Biochemist: The site on the NlpC/P60 domain of Enterococcus faecium protein P54 mixes aromatic rings with polar side chains and glycine-rich loops. How does a binder cover the greasy parts without stranding polar groups away from water? We have a nanobody, with both chains numbered sequentially rather than by an antibody scheme.

Target: SVNGAAIVAEAYKYIGTPYVWGGKDPSGFDCSGFTRYVYLQVTGRDIGGWTVPQESAGTKISVSQAKAGDLLFWGSAGGTYHVAISLGGGQYIHAPQPGENVKVGSVQWYTPDFAVSM

Starting nanobody: EVQLVESGGGLVQAGGSLRLFCAASGFTVRNNPMSWLRQAPGKRREWVALIFINGITYYADSVKDRFTISRDNAKNTVSLQMNSLKPEDTAIYFCARAHASSPYDDDDYALYWGQGTQVTVSS

A model of the two together, with the target as the first chain:
């Protein structure tokens, strides 16, 4: 298992980084580039280059079971279109879309379809 | 179940215009990034246009300023207006739900794409 506190601490370093389509480093991230970069920094593990491979980085669980550091996915398995890092407690951090920056979001306002336990 | 059905293709003279349509079911275009791809005979499938949830659009250099992607959330459709068509635009055009990240060199990054619609541009 992964140290969720370390993942969250690393993710917070990138608050304010612009969303860039295809971005995979701190000069600009897209959603899966952000999650991949954070996991590379903390664990040395490459969890996958885009959302669909990242679905297999751990064990599928419900959103309500997600802990800090777990991954949250939007879309059906095999067809996901967005991914975020859970902060626990119904919050997450993500690179959301063009024109925005890495920021905290709420499960209440933008509800993922499933989570992956890391 | 997710389905995408493309329509509106046909034969058109160079310099002409054509509008493609994509009817989506099983999900909403309002809440998903959507894209158009194309595949010419003997070539790899290439990305053409993308529209994000917030309405920001991206285009391949080869079609920029000639093609316009748009969506109709009430009809749950995406369309591609193609102007100033050239013979090199001849291809089968596919609608797809796009991933939120770009796997640059992966022609299969878009999931749940349909059978496509043929566009043929005559000289």
């Amino acid at each position: 298992s992964v140290n969720g506190a370390a993942i969250v601490a690393e993710a917070y370093k990138y608050i304010g980084t612009p969303y860039v389509w295809g971005g995979k480093d701190p000069s600009g991230f897209d959603c899966s580039g952000f999650t991949r970069y954070v996991y590379l920094q903390v664990t040395g593990r490459d969890i996958g280059g885009w959302t669909v491979p990242q679905e297999s980085a751990g064990t599928k669980i419900s959103v309500s079971q997600a802990k800090a550091g777990d991954l949250l996915f939007w879309g059906s398995a095999g067809g996901t279109y967005h991914v975020a890092i859970s902060l626990g407690g119904g919050q997450y951090i993500h690179a959301p879309q063009p024109g925005e920056n890495v920021k905290v979001g709420s499960v209440q306002w933008y509800t993922p379809d499933f989570a992956v336990s890391m | 179940e997710v389905q995408l059905v493309e329509s509106g293709g046909g034969l058109v003279q160079a310099g002409g215009s054509l509008r493609l349509f994509c009817a989506a079911s099983g999900f909403t275009v309002r809440n998903n990034p959507m894209s158009w791809l194309r595949q010419a005979p003997g070539k790899r499938r290439e990305w053409v246009a993308l529209i994000f949830i917030n309405g920001i659009t991206y285009y391949a250099d080869s079609v920029k300023d000639r093609f316009t992607i748009s969506r109709d959330n009430a009809k749950n459709t995406v369309s591609l207006q193609m102007n100033s068509l050239k013979p090199e635009d001849t291809a089968i055009y596919f609608c797809a739900r796009a991933h939120a990240s770009s796997p640059y060199d992966d022609d299969d990054y878009a999931l749940y794409w349909g059978q496509g619609t043929q566009v043929t541009v005559s000289s």

Structural biologist: Every structure and binding outcome here is predicted, not measured. The starting nanobody has no reliable pose on the target, so its contacts are unknown.

Biochemist: The first trial is N54D/H99D/S102G, spanning the binder's CDR2 and CDR3 loops. Is it predicted to strengthen or weaken binding?

Structural biologist: Neither; predicted binding stays just as poor. With two added carboxylates and a flexible glycine, the nanobody still finds no definite position. The start remains the incumbent, the best design so far, on which the next trial builds.

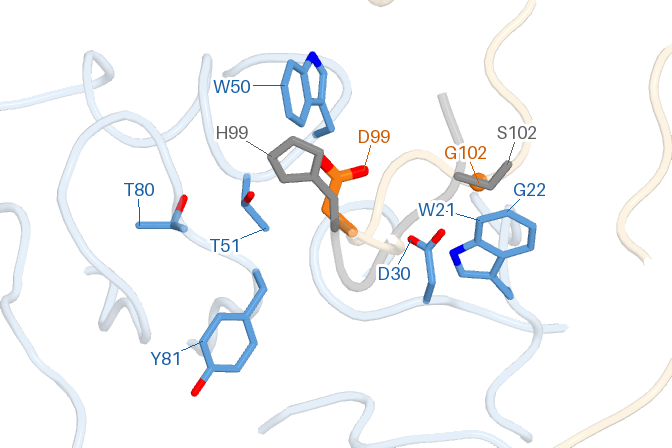
H99D/S102G near target W21, D30, W50 and Y81, with old side chains gray, new ones orange and target residues blue. Throughout, dashed lines are the polar contacts of just the one model drawn; the text follows the consensus of the predictions, so the two can differ.

Biochemist: Suppose I claim that F52W/S102R, in CDR2 and CDR3, makes a better binder. Do you agree?

Structural biologist: I disagree; it is predicted to be equally poor. The larger ring and added positive charge yield no dependable contacts to interpret, and neither is kept.

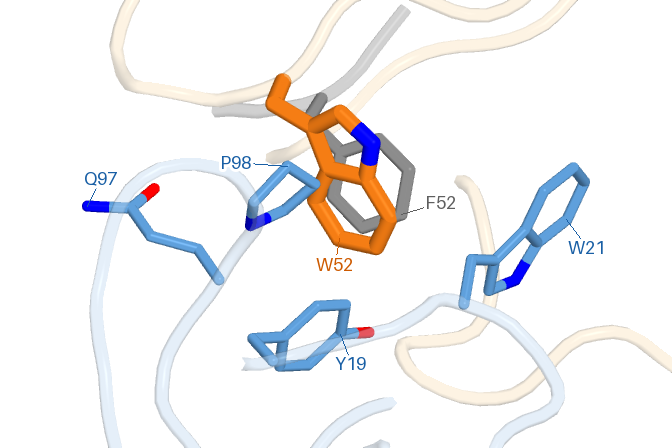
F52W near target Y19, W21, Q97 and P98.

Biochemist: How does predicted affinity change with F52W alone?

Structural biologist: It holds steady at the same poor level. Exchanging phenyl for indole leaves the pose unresolved, so the start stays.

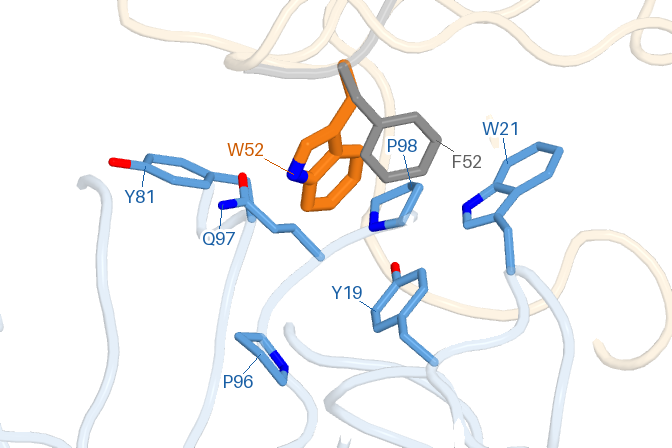
F52W with target Y19, W21, Y81 and P98.

Biochemist: Does N32P/S102R, in CDR1 and CDR3, make the association less stable?

Structural biologist: No, the modelled association becomes more stable, and this is the new incumbent. A definite pose appears. Binder P32 rests against target Y81, while binder R102 lies along target W21 and G22 and hydrogen-bonds through its backbone to target D30. Proline may stiffen CDR1, and arginine offers a long surface to an aromatic ring. S102R brings no rescue alongside F52W, so the proline may matter, but neither replacement is tested alone.

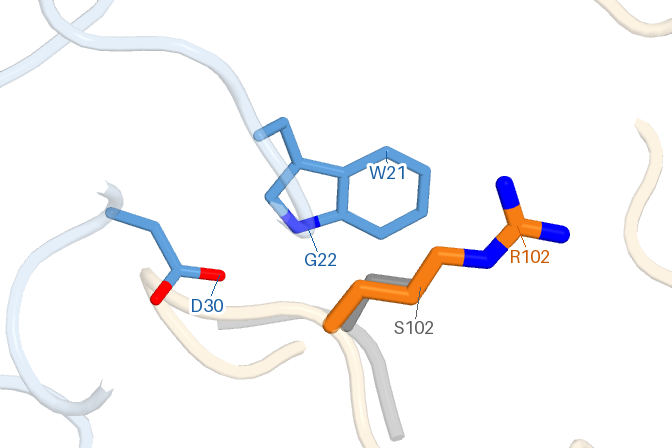
S102R beside target W21, G22 and D30.

Biochemist: Next is N54Q/R102V/Y109V. Binder N54 touches target Q97 and bonds to the backbone of target P98. In CDR3, R102 has the contacts you just gave, and Y109 also meets target W21. Stronger or weaker?

Structural biologist: Predicted to be weaker, with no trustworthy pose, so the incumbent stands. Short valines may leave target W21 uncovered, and glutamine may overshoot the backbone bond, but the effects cannot be separated.

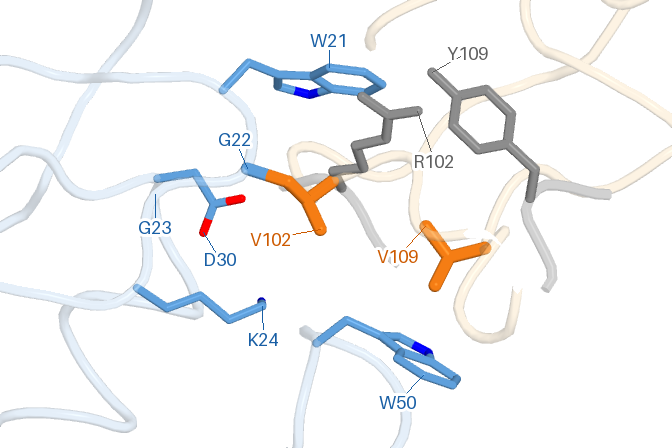
R102V/Y109V near target W21, G22, D30 and W50.

Biochemist: Binder F52 sits against target Y19, W21 and P98. Y104, in CDR3, touches target K24 and G49 and bonds to target R36. Would you agree that F52W/Y104D binds better?

Structural biologist: No, it is predicted to be about equal, and is not kept. Binder W52 adds target Q97, while binder D104 meets target G49 and W50 without the R36 bond. Binder Y109 shifts from target W21 to W50. Gains and losses may simply cancel.

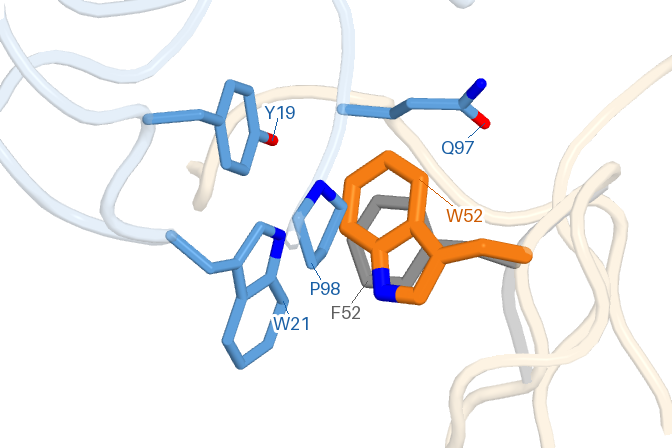
F52W among target Y19, W21, Q97 and P98.

Biochemist: What happens to predicted affinity with P32F/R102N/Y112L? Binder P32 meets target Y81, binder R102 covers target W21 and G22, and Y112 in CDR3 touches target G79.

Structural biologist: It falls, and the pose becomes uncertain, so all three are dropped. Removing the proline and arginine that arrived with a defined pose is a plausible cause, though Y112L may contribute.

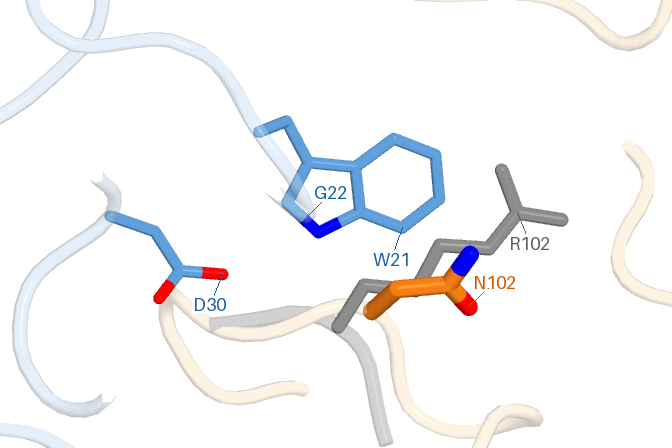
R102N near target W21, G22 and D30.

Biochemist: Now I53P/A100G/L111A. I53 in CDR2 only grazes target Q97. In CDR3, the backbone of A100 bonds to target Y19 and the backbone of target Y81, and L111 contacts target W50, V52 and G79. Is the association less stable?

Structural biologist: No, it is predicted to be far more stable, and all three enter the incumbent. Binder P53 still only brushes target Q97, binder G100 keeps the backbone bonds, and binder A111 reaches just target G79. The contacts do not explain so large a gain. Proline might preorganize CDR2, or smaller side chains might let CDR3 settle with less strain.

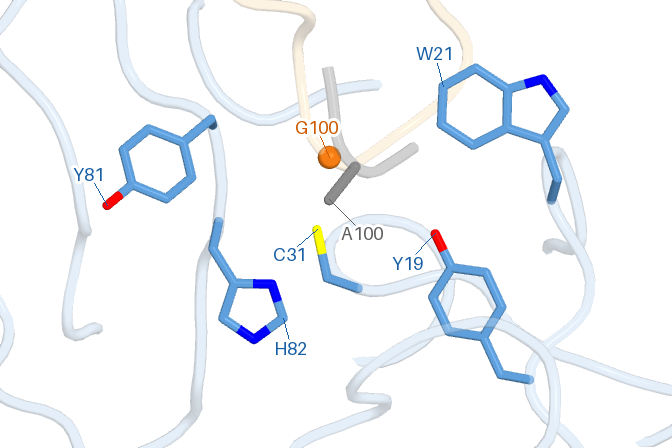
A100G with target Y19, W21, C31, Y81 and H82.

Biochemist: In this incumbent, binder F52 still contacts target Y19, W21 and P98. Does F52W strengthen or weaken binding here?

Structural biologist: Neither; predicted binding stays about the same. Tryptophan touches the same partners, while binder R97 loses its bond to the backbone of target G79. Phenylalanine apparently supplies enough aromatic surface, and it stays.

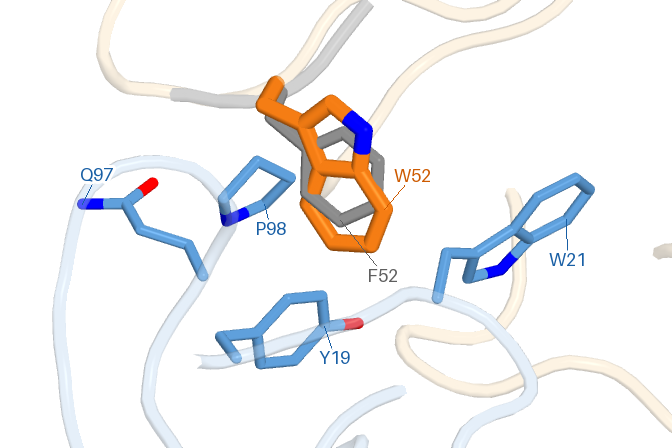
F52W beside target Y19, W21, Q97 and P98.

Biochemist: L50 in CDR2 touches target W21. In CDR3, S101 sits against target D30 and bonds to target S32, and Y112 skims target S76 and G79. My claim is that L50N/S101L/Y112W binds better. Agree?

Structural biologist: Disagree; it is predicted to bind far worse, and is discarded. Binder N50 still meets target W21, binder L101 touches target G22, D30 and W50, and binder W112 packs more closely and bonds to the backbone of target G78. But leucine cannot make serine's hydrogen bond, and asparagine puts a polar amide against an indole. Either could outweigh the added packing.

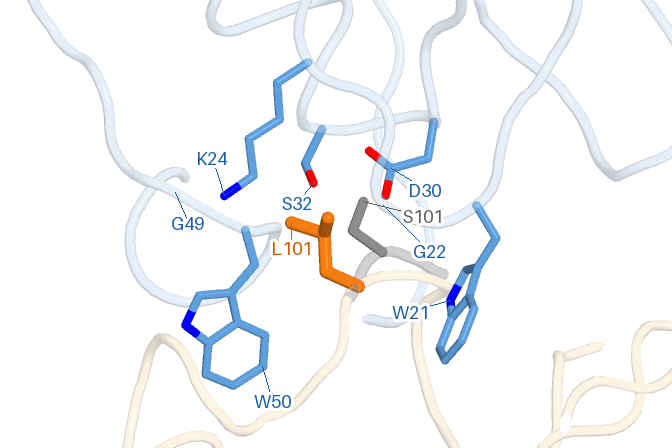
S101L near target G22, D30, S32 and W50.

Biochemist: Describe the change in predicted affinity from S101F alone, replacing that serine beside target D30 and S32.

Structural biologist: It falls, so serine stays. Binder F101 spreads across target G22, K24, D30, G49 and W50, but the bond to target S32 disappears, as does the one from binder R102's backbone to target D30. A well-placed hydroxyl seems worth more here than a broad greasy contact.

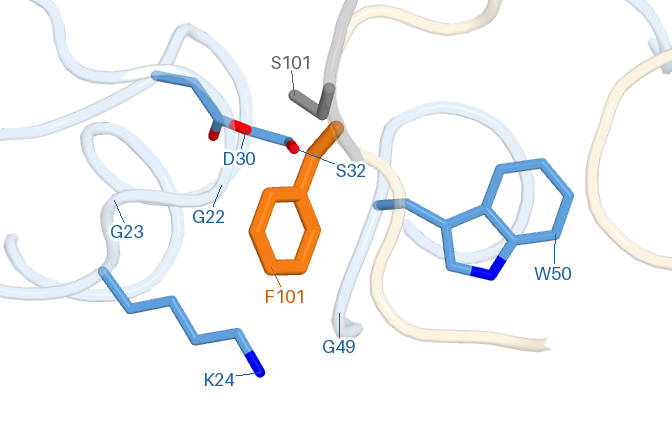
S101F among target G22, K24, D30, S32, G49 and W50.

Biochemist: Binder N54 bonds to target Q97 through its backbone, and to the backbone of target P98 through its side chain. Binder Y104 touches target G49. Does N54I/Y104W destabilize the association?

Structural biologist: Yes, the computed association is far less stable, and the incumbent holds. Binder I54 keeps the contacts with target Q97 but loses the P98 bond. Binder W104 reaches target W50, while binder H99 and D108 lose touch with that ring. The missing amide, the rearranged packing or both could be responsible.

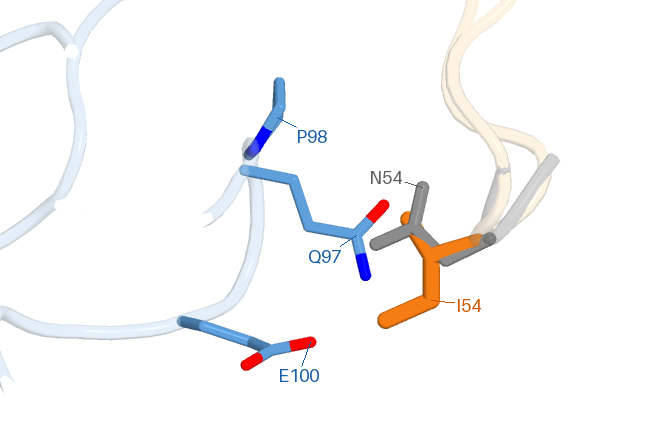
N54I beside target Q97, P98 and E100.

Biochemist: Y58 in CDR2 lies against target W21 and P98. Is Y58E expected to strengthen or weaken binding?

Structural biologist: Expected to weaken it, so it is not kept. Glutamate makes no lasting contact with the target. A carboxylate probably prefers water to the nonpolar faces of tryptophan and proline.

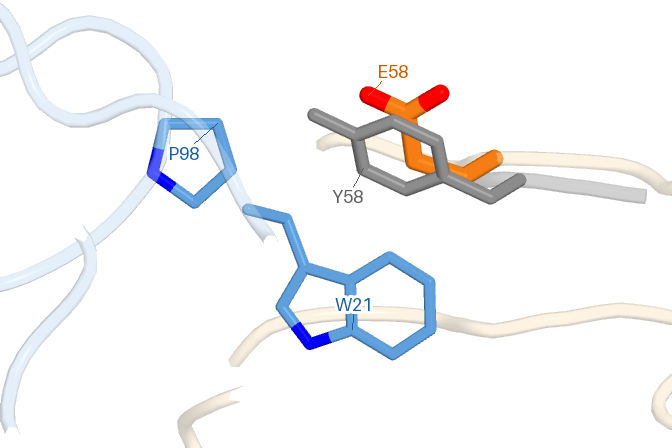
Y58E with target W21 and P98.

Biochemist: I56 in CDR2 touches target P98, and binder S101 still engages target D30 and S32. Say I call I56Y/S101R a better binder. Agree or disagree?

Structural biologist: Disagree; it is modelled as worse, and both are dropped. Binder Y56 adds target G99, and binder R101 lies on target W50 with a backbone bond to target W21. Meanwhile binder G100 trades its bonds to target Y19 and Y81 for one to target S32, and binder H99 loses its bond to target T80. Arginine may be pulling CDR3 out of register, although I56Y could share the blame.

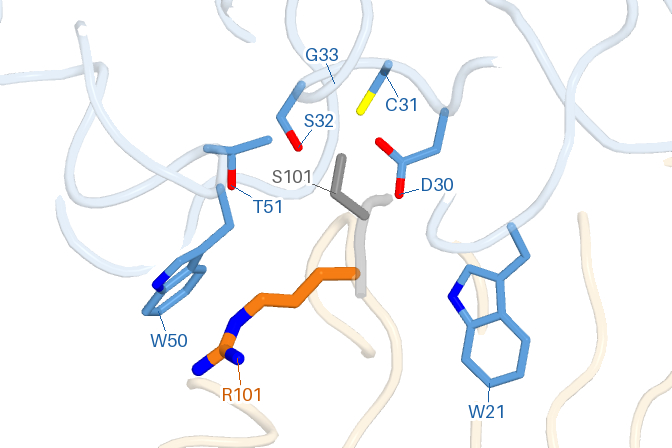
S101R near target W21, D30, S32 and W50.

Biochemist: Binder G100 holds target Y19 and Y81 through its backbone. What does G100S do to predicted affinity?

Structural biologist: It rises slightly, and S100 joins the incumbent. The serine preserves those bonds, nestles against target C31 and H82, and adds hydrogen bonds to target H82 and the backbone of target Y81. Binder S101 also gains a bond to the backbone of target C31. There appears to be room for a small side chain whose hydroxyl finds partners.

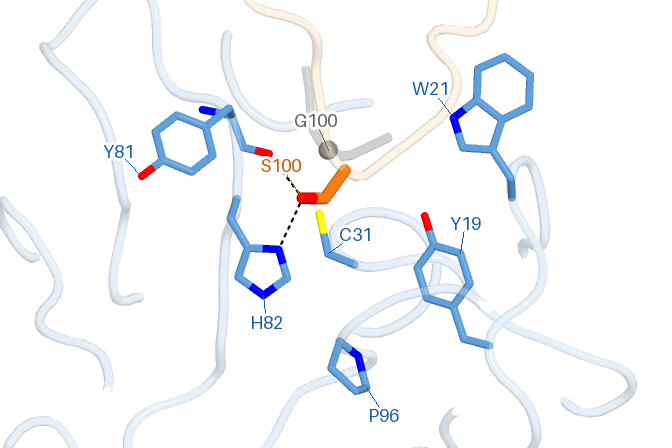
G100S among target Y19, C31, Y81 and H82.

Biochemist: Binder P32 rests on target Y81, binder P53 grazes target Q97, and binder I56 meets target P98. Does P32T/P53I/I56T make the association less stable?

Structural biologist: Yes, predicted stability drops, and the incumbent stays. Both threonines keep the old partners and binder I53 reaches target Y110, but CDR3 loses some packing on target W21 and W50. Removing two prolines may loosen the loops, and threonine offers target P98 less nonpolar surface. No single cause is isolated.

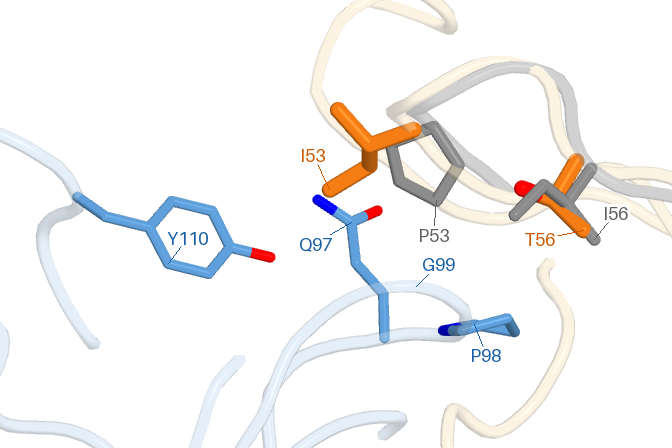
I56T/P53I near target Q97, P98, G99 and Y110.

Biochemist: Binder S101 now bonds to target D30 and S32 and to the backbone of target C31 and S32. Would S101K strengthen or weaken binding?

Structural biologist: It is predicted to weaken it, so serine remains. Instead of pairing with target D30, lysine lies against target G49 and W50 and bonds to the G49 backbone. Binder H99 and S100 lose their bonds to target T80 and Y81. As with leucine, phenylalanine and arginine, the larger residue seems unable to occupy serine's polar niche.

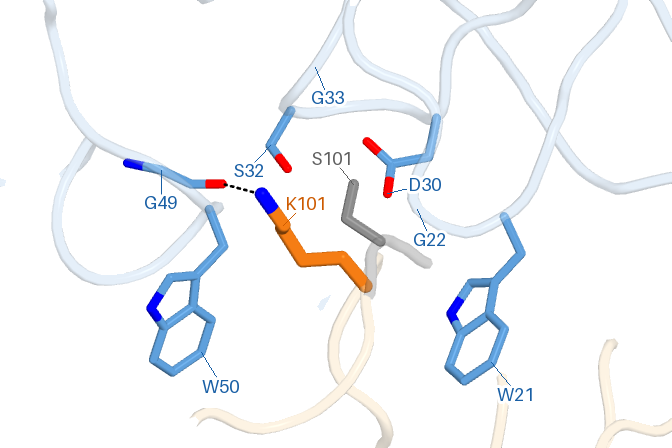
S101K with target D30, S32, G49 and W50.

Biochemist: Back to binder Y58, against target W21 and P98. I claim Y58L binds better than the incumbent. Do you agree?

Structural biologist: I agree, though the predicted gain is slight, and leucine is carried forward. It keeps target W21 and gives up P98, while binder F52 gains target Q97. Taken with Y58E, this suggests the position needs nonpolar surface but not necessarily a ring.

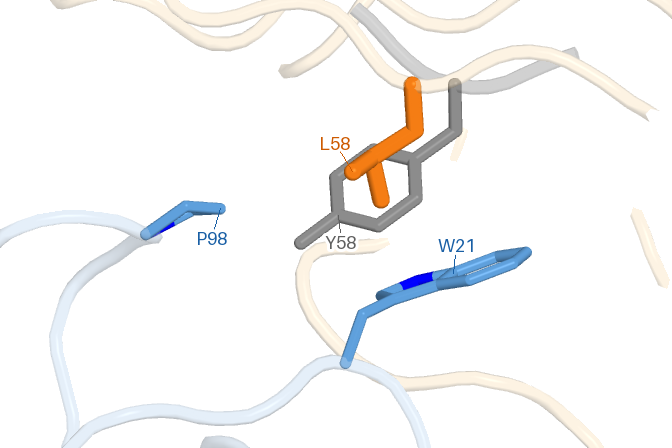
Y58L beside target W21 and P98.

Biochemist: Which design comes out best overall?

Structural biologist: That one, which differs from the start by N32P/I53P/Y58L/A100S/S102R/L111A. It is predicted to bind far better than the start, with moderate confidence in the modelled interface.

Final nanobody: EVQLVESGGGLVQAGGSLRLFCAASGFTVRNPPMSWLRQAPGKRREWVALIFPNGITLYADSVKDRFTISRDNAKNTVSLQMNSLKPEDTAIYFCARAHSSRPYDDDDYAAYWGQGTQVTVSS

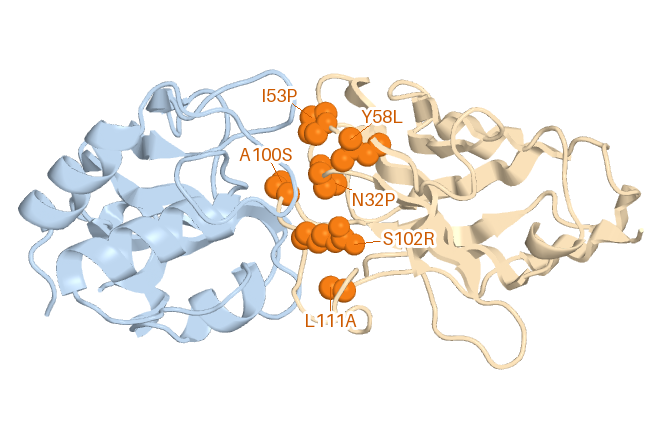
The whole final complex, with the target pale blue, the binder pale orange and side chains that differ from the start as orange spheres.

Biochemist: So what does this target want from a binder?

Structural biologist: The predictions favor a small, polar CDR3 centre surrounded by packing. Serines at binder 100 and 101 bond into the region of target D30, C31, S32, Y81 and H82, while binder R97 and H99 hold the backbone of target G79 and T80. Around them, binder W47, L50, F52, L58, R102 and Y109 cover target W21, and binder H99, P103 and D108 meet target W50. Binder P32 and P33 rest on target Y81, and binder N54 bonds to target Q97 and P98. Proline at binder 53 and alanine at 111 are favored too, though only as part of a group.

The predictions argue against bulk at binder 101 and a carboxylate at 58, and show no benefit from a larger ring at 52. Less certainly, because those replacements come in combinations, they discourage giving up the binder's L50, N54, R102 or added prolines. Above all, they disfavor gaining contact area at the cost of the central hydrogen bonds.